What makes a better minibinder for Bacillus subtilis salicylate hydroxylase

Target, salicylate hydroxylase (possibly a single domain of it): MFLGIKEQHQAIEDAIALAEELQKHADHETALLAYYKRRAPRALKVQNLSSEIVRRRLKGEPGAEELIGECYAVLREGY

Starting binder: QSIAAFLRALRASLSRLRERTDQFSDSLPDEEKEMVRHLHRRQDRADPLLAPAIARYDREERAARRAAQ

Computed backbone of the complex, before any changes:
């Protein structure tokens, strides 16, 4: 369920960022670069948190729920 | 590759992901139900932005095809 929520949020952020940058820039190559620069750091941060959550759950290690909360906070803050 | 085709694919992906989340949202704890409501509100913002972008690049693609004939 966390992964499904994260996937939907990432797709929403991509859609908003891409649409906004395409509106700002007449040149679509410039718009795509701006979209990538805006999205890549956030996407990587969320992916790194998600990977660590999965790793802890597979190994039975504590802390996955706290990391899920941190990931939700990152997702809420973005757009 | 066409920007309009990519934007339409992205819109279709958003619809499928929303459907999937809706299938399990009633069984979620209250805190996660609130997160799903947040996603729905944000997705509702995305759809109006996508429509004019798709229309613009559909027009540009049609114009490019005519110029190439």
């Amino acid at each position: 369920m966390f992964l499904g929520i994260k996937e939907q949020h990432q797709a929403i952020e991509d859609a908003i960022a891409l649409a906004e940058e395409l509106q700002k820039h007449a040149d679509h190559e410039t718009a795509l670069l701006a979209y990538y620069k805006r999205r890549a750091p956030r996407a990587l941060k969320v992916q790194n948190l998600s990977s660590e959550i999965v790793r802890r759950r597979l190994k039975g290690e504590p802390g996955a729920e706290e990391l899920i909360g941190e990931c939700y906070a990152v997702l809420r803050e973005g757009y | 590759q066409s920007i309009a085709a990519f934007l339409r694919a992205l819109r279709a992906s958003l619809s499928r992901l929303r459907e999937r989340t809706d299938q399990f949202s009633d069984s979620l704890p209250d805190e996660e139900k609130e997160m799903v409501r947040h996603l729905h509100r944000r997705q509702d913002r995305a759809d109006p932005l996508l429509a004019p972008a798709i229309a613009r690049y559909d027009r540009e693609e049609r114009a490019a095809r005519r110029a190439a004939q």

Every structure and binding outcome here is a computed prediction, not a measurement.

1. Should we expect Leu17Gln to boost binding? Leu17, in the binder's first helix, packs against the target's Glu7 and Gln8. No, expect little change, so the starting design stays. The glutamine keeps only the Gln8 contact, and binder Arg20 loses its salt bridge to Glu7. New contacts from the second helix to the target's His9 and Tyr72 may compensate.

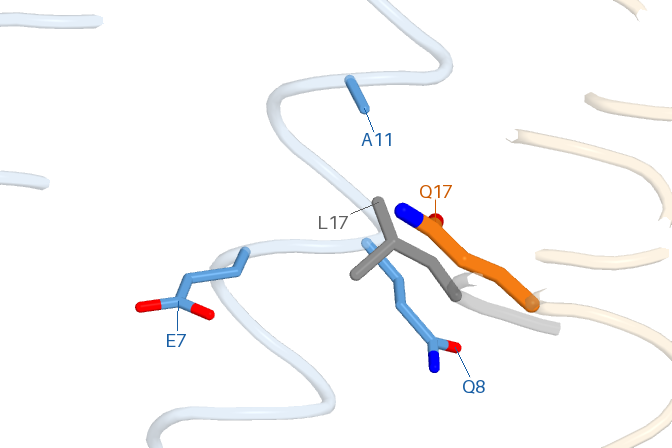
Leu17Gln beside the target's Glu7, Gln8 and Ala11, with the old side chain gray, the new one orange and target residues blue. In every panel, a dashed line is a polar contact in that particular model; the text goes by what most predictions agree on, which may be fewer bonds.

2. How would you characterise Leu10Ala with Leu39Phe? Leu10 rests on the target's Ala15, while Leu39, in the second helix, sits among its Ile5, Gln8, His9 and Ile12. The pair is very unfavourable: predicted binding suffers badly, and both are dropped. No reliable bound structure emerges. Lost packing at 10 or crowding at 39 could be responsible.

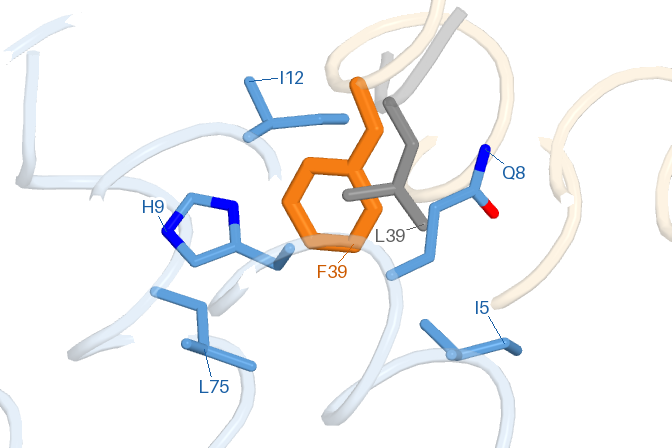
Leu39Phe with the target's Ile5, Gln8, His9 and Ile12.

3. Does Phe24Tyr make the binder hold the target better? Phe24, in the first helix, lies against the target's Met1. No, predicted binding stays about the same, and phenylalanine remains. Tyrosine makes the same contact, so the ring probably does the work and the added hydroxyl contributes little.

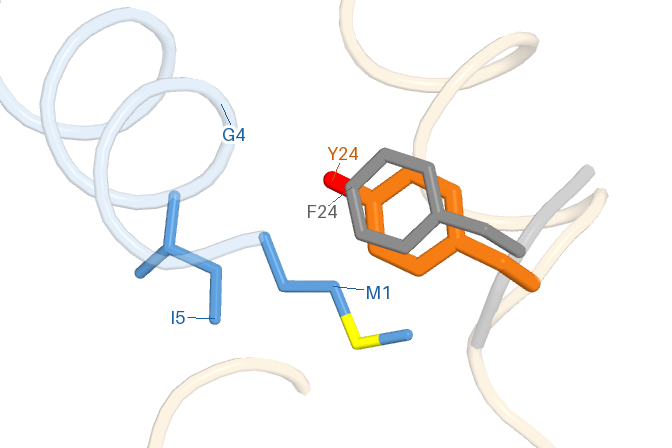
Phe24Tyr near the target's Met1, Gly4 and Ile5.

4. Is a boost likely from Leu10Arg, Arg42Met and Arg56Ile together? Leu10 touches the target's Ala15. Binder Arg42 hydrogen-bonds to the target's His9 and Tyr79 backbone, and Arg56 to its Leu22 and Ala26 backbone. No, expect about the same binding; none is kept. Arg10 only grazes the target and Ile56 finds no lasting partner, but Met42 packs along the target's His9, Ile12, Glu13, Ile16 and Tyr79. That packing may offset the lost hydrogen bonds.

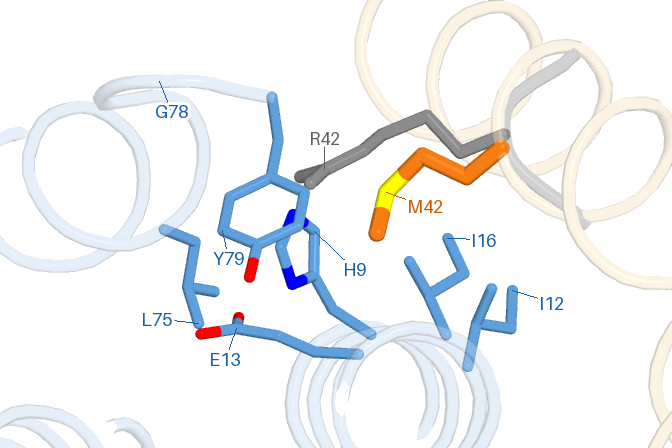
Arg42Met among the target's His9, Ile12, Glu13, Ile16 and Tyr79.

5. What is the effect of Pro52Ala, Arg56Asn and Tyr57Phe? Late in the second helix, Pro52 brushes the target's Gln23, Arg56 bonds to its backbone, and Tyr57 packs on its Leu22 and His28. It is unfavourable: modelled binding falls, and the set is discarded. Ala52 and Phe57 preserve the old contacts, while Asn56 seems too short to reach and binder Leu49 leaves the target's Ile16. Losing Arg56 may contribute, although step 4 removed it without a net cost.

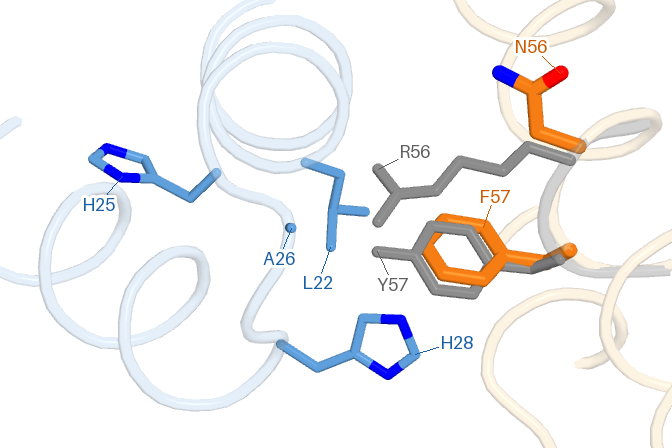
Tyr57Phe and Arg56Asn with the target's Leu22, His25, Ala26 and His28.

6. Do Leu10Tyr, Glu31Met and Leu39Phe improve binding? Leu10 meets the target's Ala15, Glu31 skims its Arg76, and Leu39 contacts its Ile5, Gln8, His9 and Ile12. No, the variant is predicted to bind worse and is set aside. Tyr10 gains a hydrogen bond to the target's Ala11 backbone and Met31 packs on its Tyr72, but Phe39 loses Ile5 and the first helix loses the target's Met1 and Glu7. Phe39 also featured in step 2, which makes its bulk a suspect.

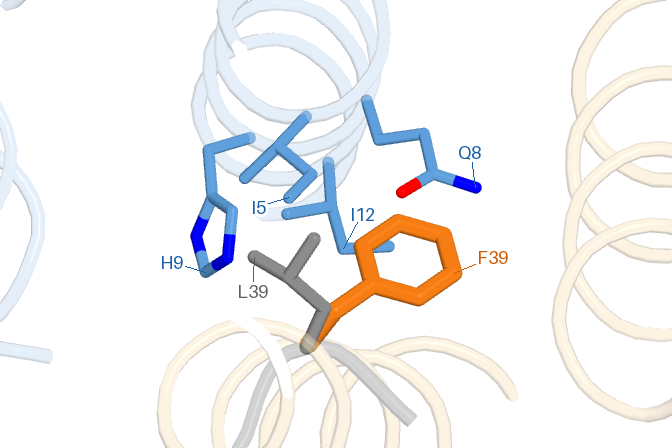
Leu39Phe beside the target's Ile5, Gln8, His9 and Ile12.

7. Should we expect Leu14Arg with Leu17Thr to strengthen binding? Leu14 packs on the target's Ala11 and Ile12, and Leu17 on its Glu7 and Gln8. No, expect a steep decline; both leucines stay. The complex cannot be modelled with confidence. Position 17 tolerated glutamine, so a charge against the nonpolar patch at 14 is the likelier problem, though threonine's poor fit to helices may add to it.

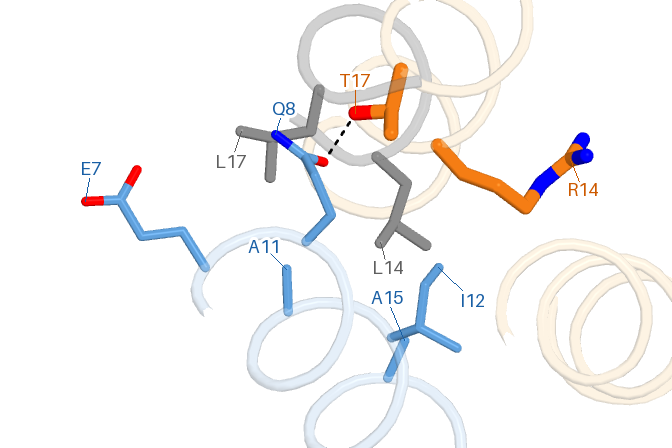
Leu14Arg and Leu17Thr facing the target's Glu7, Gln8, Ala11 and Ile12.

8. How does Phe24Tyr with Arg56Phe affect binding? Phe24 touches the target's Met1, and Arg56 donates hydrogen bonds to its Leu22 and Ala26 backbone. The effect is strongly unfavourable: predicted binding drops sharply, and neither is kept. No dependable binding position is found. Phe24Tyr was harmless alone, which points to Phe56, a bulky ring that cannot donate those bonds.

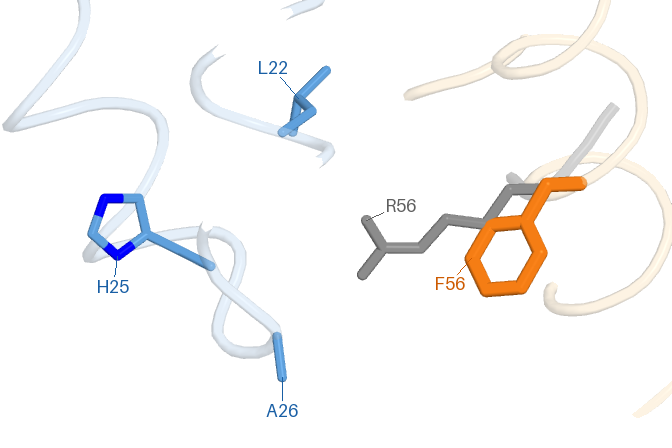
Arg56Phe near the target's Leu22, His25 and Ala26.

9. Does His38Leu make the binder bind better? His38, in the second helix, makes only glancing contact with the target's Arg76. Yes, predicted binding goes up, and this becomes the best design so far. Leu38 packs on the target's His9 and Arg76, and binder Glu31 gains a salt bridge to Arg76, while the first helix loses bonds to the target's Glu7 and Gln8. Leucine probably suits the flat ring of His9 and the nonpolar stem of Arg76.

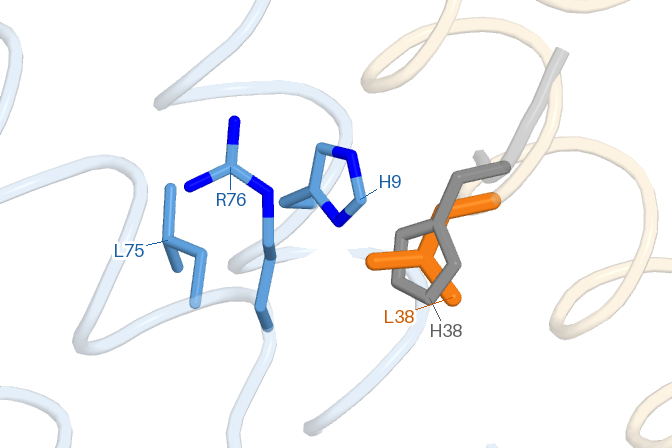
His38Leu with the target's His9, Leu75 and Arg76.

10. Is Glu32Asp likely to boost binding? Glu32, early in the second helix, packs on the target's Ile5 and Tyr72 and hydrogen-bonds to that tyrosine. No, expect essentially no change, so glutamate stays. The shorter aspartate gives up packing on Tyr72 but keeps the hydrogen bond and the Ile5 contact, which appear to be enough.

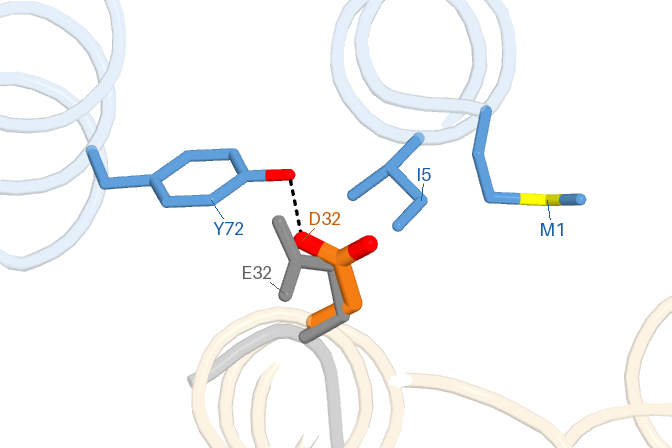
Glu32Asp near the target's Met1, Ile5 and Tyr72.

11. How would you describe the effect of Thr21Ser? In the best design so far, Thr21 of the first helix just brushes the target's Gln8. It is neutral: modelled binding is about unaltered, and the substitution is not kept. Serine sits just as loosely, so the missing methyl group was probably doing little.

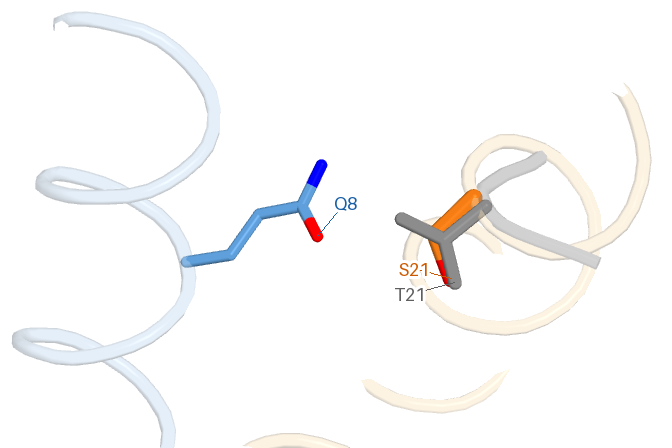
Thr21Ser beside the target's Gln8.

12. Do Leu38Asn and Arg56Met give tighter binding? Leu38 lies on the target's His9 and Arg76, and Arg56 bonds to the backbone of its Leu22, His25 and Ala26. No, predicted binding is far worse, and both are rejected. The binder has no trustworthy placement. The pair plausibly removes useful nonpolar packing and a hydrogen-bond donor at once, but their shares cannot be separated.

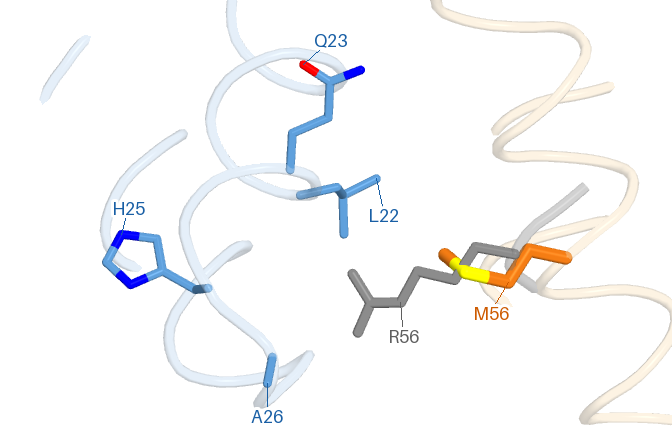
Arg56Met with the target's Leu22, Gln23, His25 and Ala26.

13. Should we expect a gain from Leu17Gln with Arg42Lys? Leu17 now touches only the target's Gln8. Binder Arg42 pairs with the target's Glu13, touches its Ile16, and hydrogen-bonds to its His9 and its Leu75 and Glu77 backbone, close to the target's own Arg42. Yes, a gain is predicted, and both carry forward. Gln17 keeps the Gln8 contact. Lys42 retains the Glu13, His9 and Leu75 bonds and adds packing on His9, Ile12 and Glu13. Since Leu17Gln was neutral in step 1, the slimmer lysine is the likelier source, though it is not tested alone.

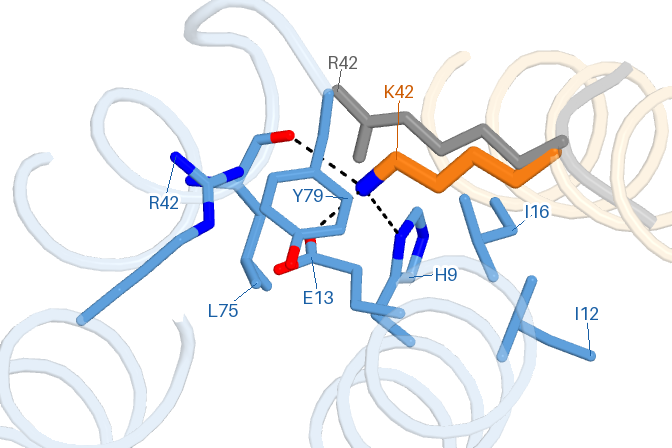
Arg42Lys among the target's His9, Ile12, Glu13, Arg42 and Leu75.

14. What is the effect of Met35Phe with Lys42Arg? Met35 nestles among the target's His9, Tyr72, Leu75 and Arg76, while Lys42 lies along its His9, Ile12 and Glu13. It is very unfavourable: computed binding suffers greatly, and neither survives. Phe35 stops packing on His9 and Leu75, and the arginine loses lysine's packing. Merely undoing part of step 13 seems unlikely to cost so much, so a rigid ring may fit poorly where flexible methionine sat.

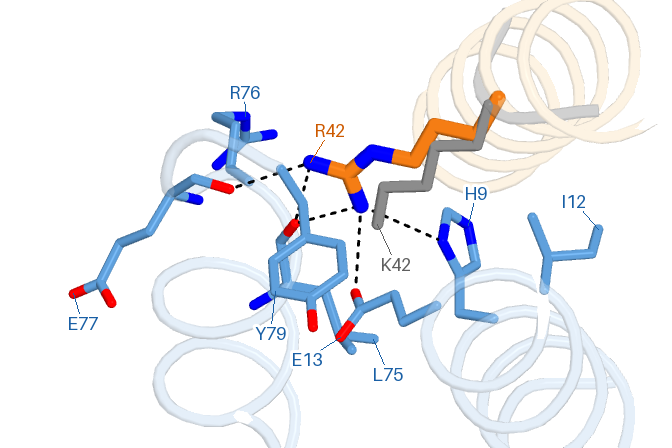
Lys42Arg with the target's His9, Glu13, Leu75 and Glu77.

15. Does Leu39Phe alone improve binding? Leu39 currently packs on the target's Gln8, His9 and Ile12. No, the binder is predicted to bind worse, so leucine stays. Phenylalanine touches the same residues and the first helix gains hydrogen bonds to Gln8, but binder Met35 loses the target's Arg76 and Leu50 loses its Ala19. The ring may nudge the second helix out of place, consistent with steps 2 and 6.

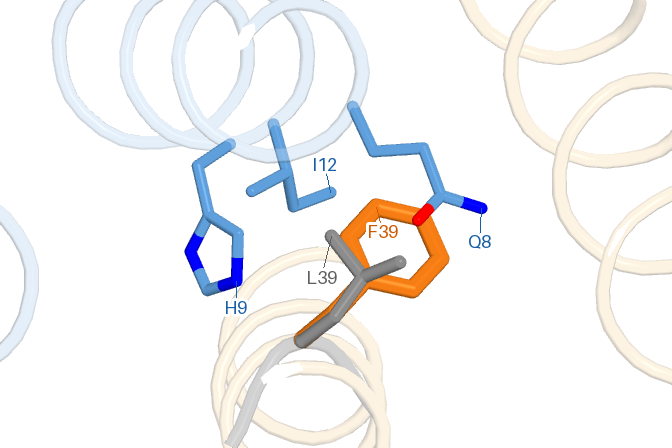
Leu39Phe against the target's Gln8, His9 and Ile12.

16. Is a boost likely from Arg45Lys? Arg45, midway along the second helix, packs on the target's Ile16, pairs with its Glu20 and bonds to its Tyr79 backbone, near its positive Arg38. No, expect much the same binding; arginine stays. Lysine keeps Ile16 and Glu20, and escaping the like charge may balance the lost backbone bond.

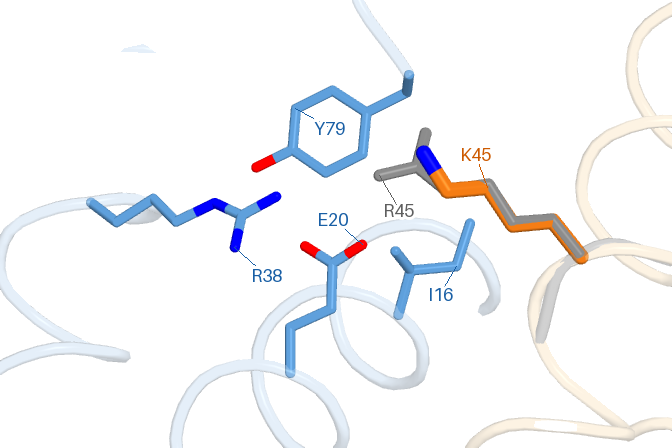
Arg45Lys with the target's Ile16, Glu20, Arg38 and Tyr79.

17. How would you characterise Leu39Ala with Gln43Phe? Leu39 contacts the target's Gln8, His9 and Ile12, and Gln43, a helical turn away, also touches Ile12. The pair is favourable: predicted binding improves, and both join the best design so far. Ala39 keeps Gln8 and His9, Phe43 only skims Ile12, and binder Thr21 regains a hydrogen bond to Gln8. These contacts do not fully explain the gain. Less bulk at 39 may let the helices settle, but neither substitution is isolated.

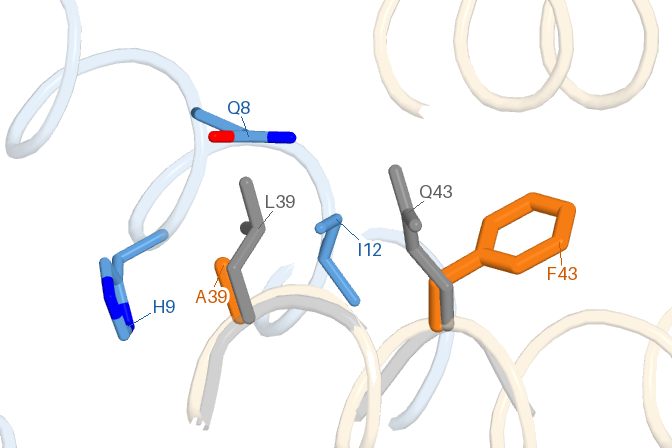
Leu39Ala and Gln43Phe beside the target's Gln8, His9 and Ile12.

18. Do Glu32Asp and Lys42Arg help the binder bind? Glu32 touches the target's Met1, Ile5 and Tyr72, and Lys42 packs on and bonds to its His9 and Glu13. No, predicted binding weakens, and both are dropped. Asp32 loses packing on Met1 and Tyr72. The arginine gains backbone bonds around the target's Arg76 to Tyr79 but stops packing on His9 and Glu13, and binder Leu49 loses the target's Ile16 and Glu20. Glu32Asp was neutral earlier, so arginine again looks the poorer fit.

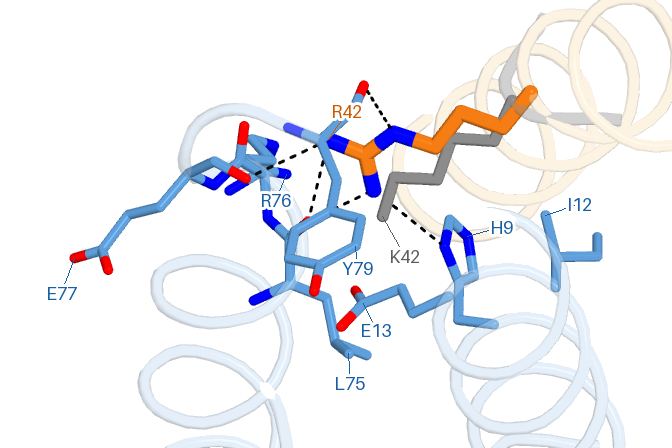
Lys42Arg near the target's His9, Glu13, Leu75, Arg76, Glu77 and Tyr79.

19. Should we expect Thr21Ser, Arg45Lys and Pro48Arg to boost binding? Thr21 bonds to the target's Gln8, Arg45 contacts its Ile16, Glu20 and Tyr79, and Pro48 has no lasting partner. Yes, a boost is predicted, and all three are kept. Ser21 holds Gln8, Lys45 holds Ile16 and Glu20, and binder Lys42 gains packing on Tyr79. Arg48 makes no stable contact either. The other two substitutions were individually neutral earlier, so removing a proline may steady the second helix, though this is an inference.

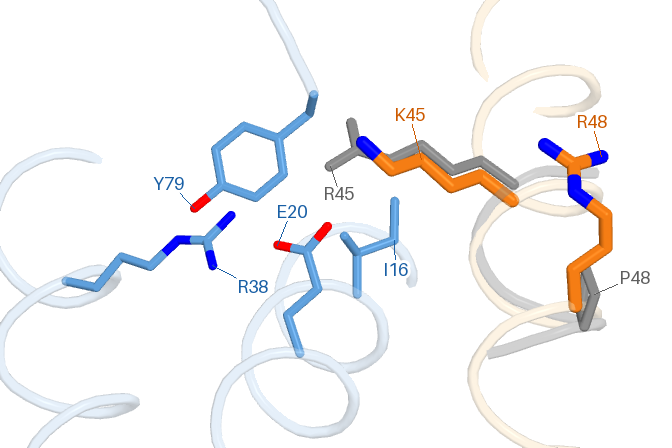
Arg45Lys and Pro48Arg with the target's Ile16, Glu20, Arg38 and Tyr79.

The design from step 19 is the best overall, with a confidently modelled interface and far better predicted binding than the start. It carries Leu17Gln, Thr21Ser, His38Leu, Leu39Ala, Arg42Lys, Gln43Phe, Arg45Lys and Pro48Arg.

Final binder: QSIAAFLRALRASLSRQRERSDQFSDSLPDEEKEMVRLAHRKFDKADRLLAPAIARYDREERAARRAAQ

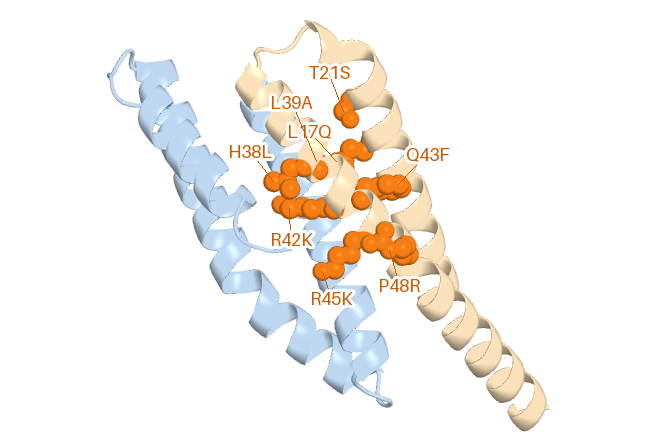
The final complex, with the target pale blue, the binder pale orange and the substituted side chains as orange spheres.

The predictions favour a binder whose first helix lays nonpolar side chains, notably Leu7, Leu10 and Leu14, along the target's Ala11, Ile12, Ala15, Leu18 and Leu22. Polar residues are acceptable at binder positions 17 and 21, beside the target's Gln8.

On the second helix, they favour acids at 31 and 32 for the target's Arg76 and Tyr72, flexible methionine at 35, and leucine at 38 against its His9 and Arg76, the only gain isolated to one substitution. Alanine at 39 does well alongside Phe43. Lysine appears preferable to arginine at 42, facing the target's Glu13, while either serves at 45 for its Glu20. Arg56 and Tyr57 hold the far end, around the target's Leu22, Ala26 and His28.

The clearest thing to avoid is phenylalanine at binder position 39. Combined substitutions also argue, less certainly, against a ring at 35 or 56, a charge at 14 and a helix-interrupting proline at 48.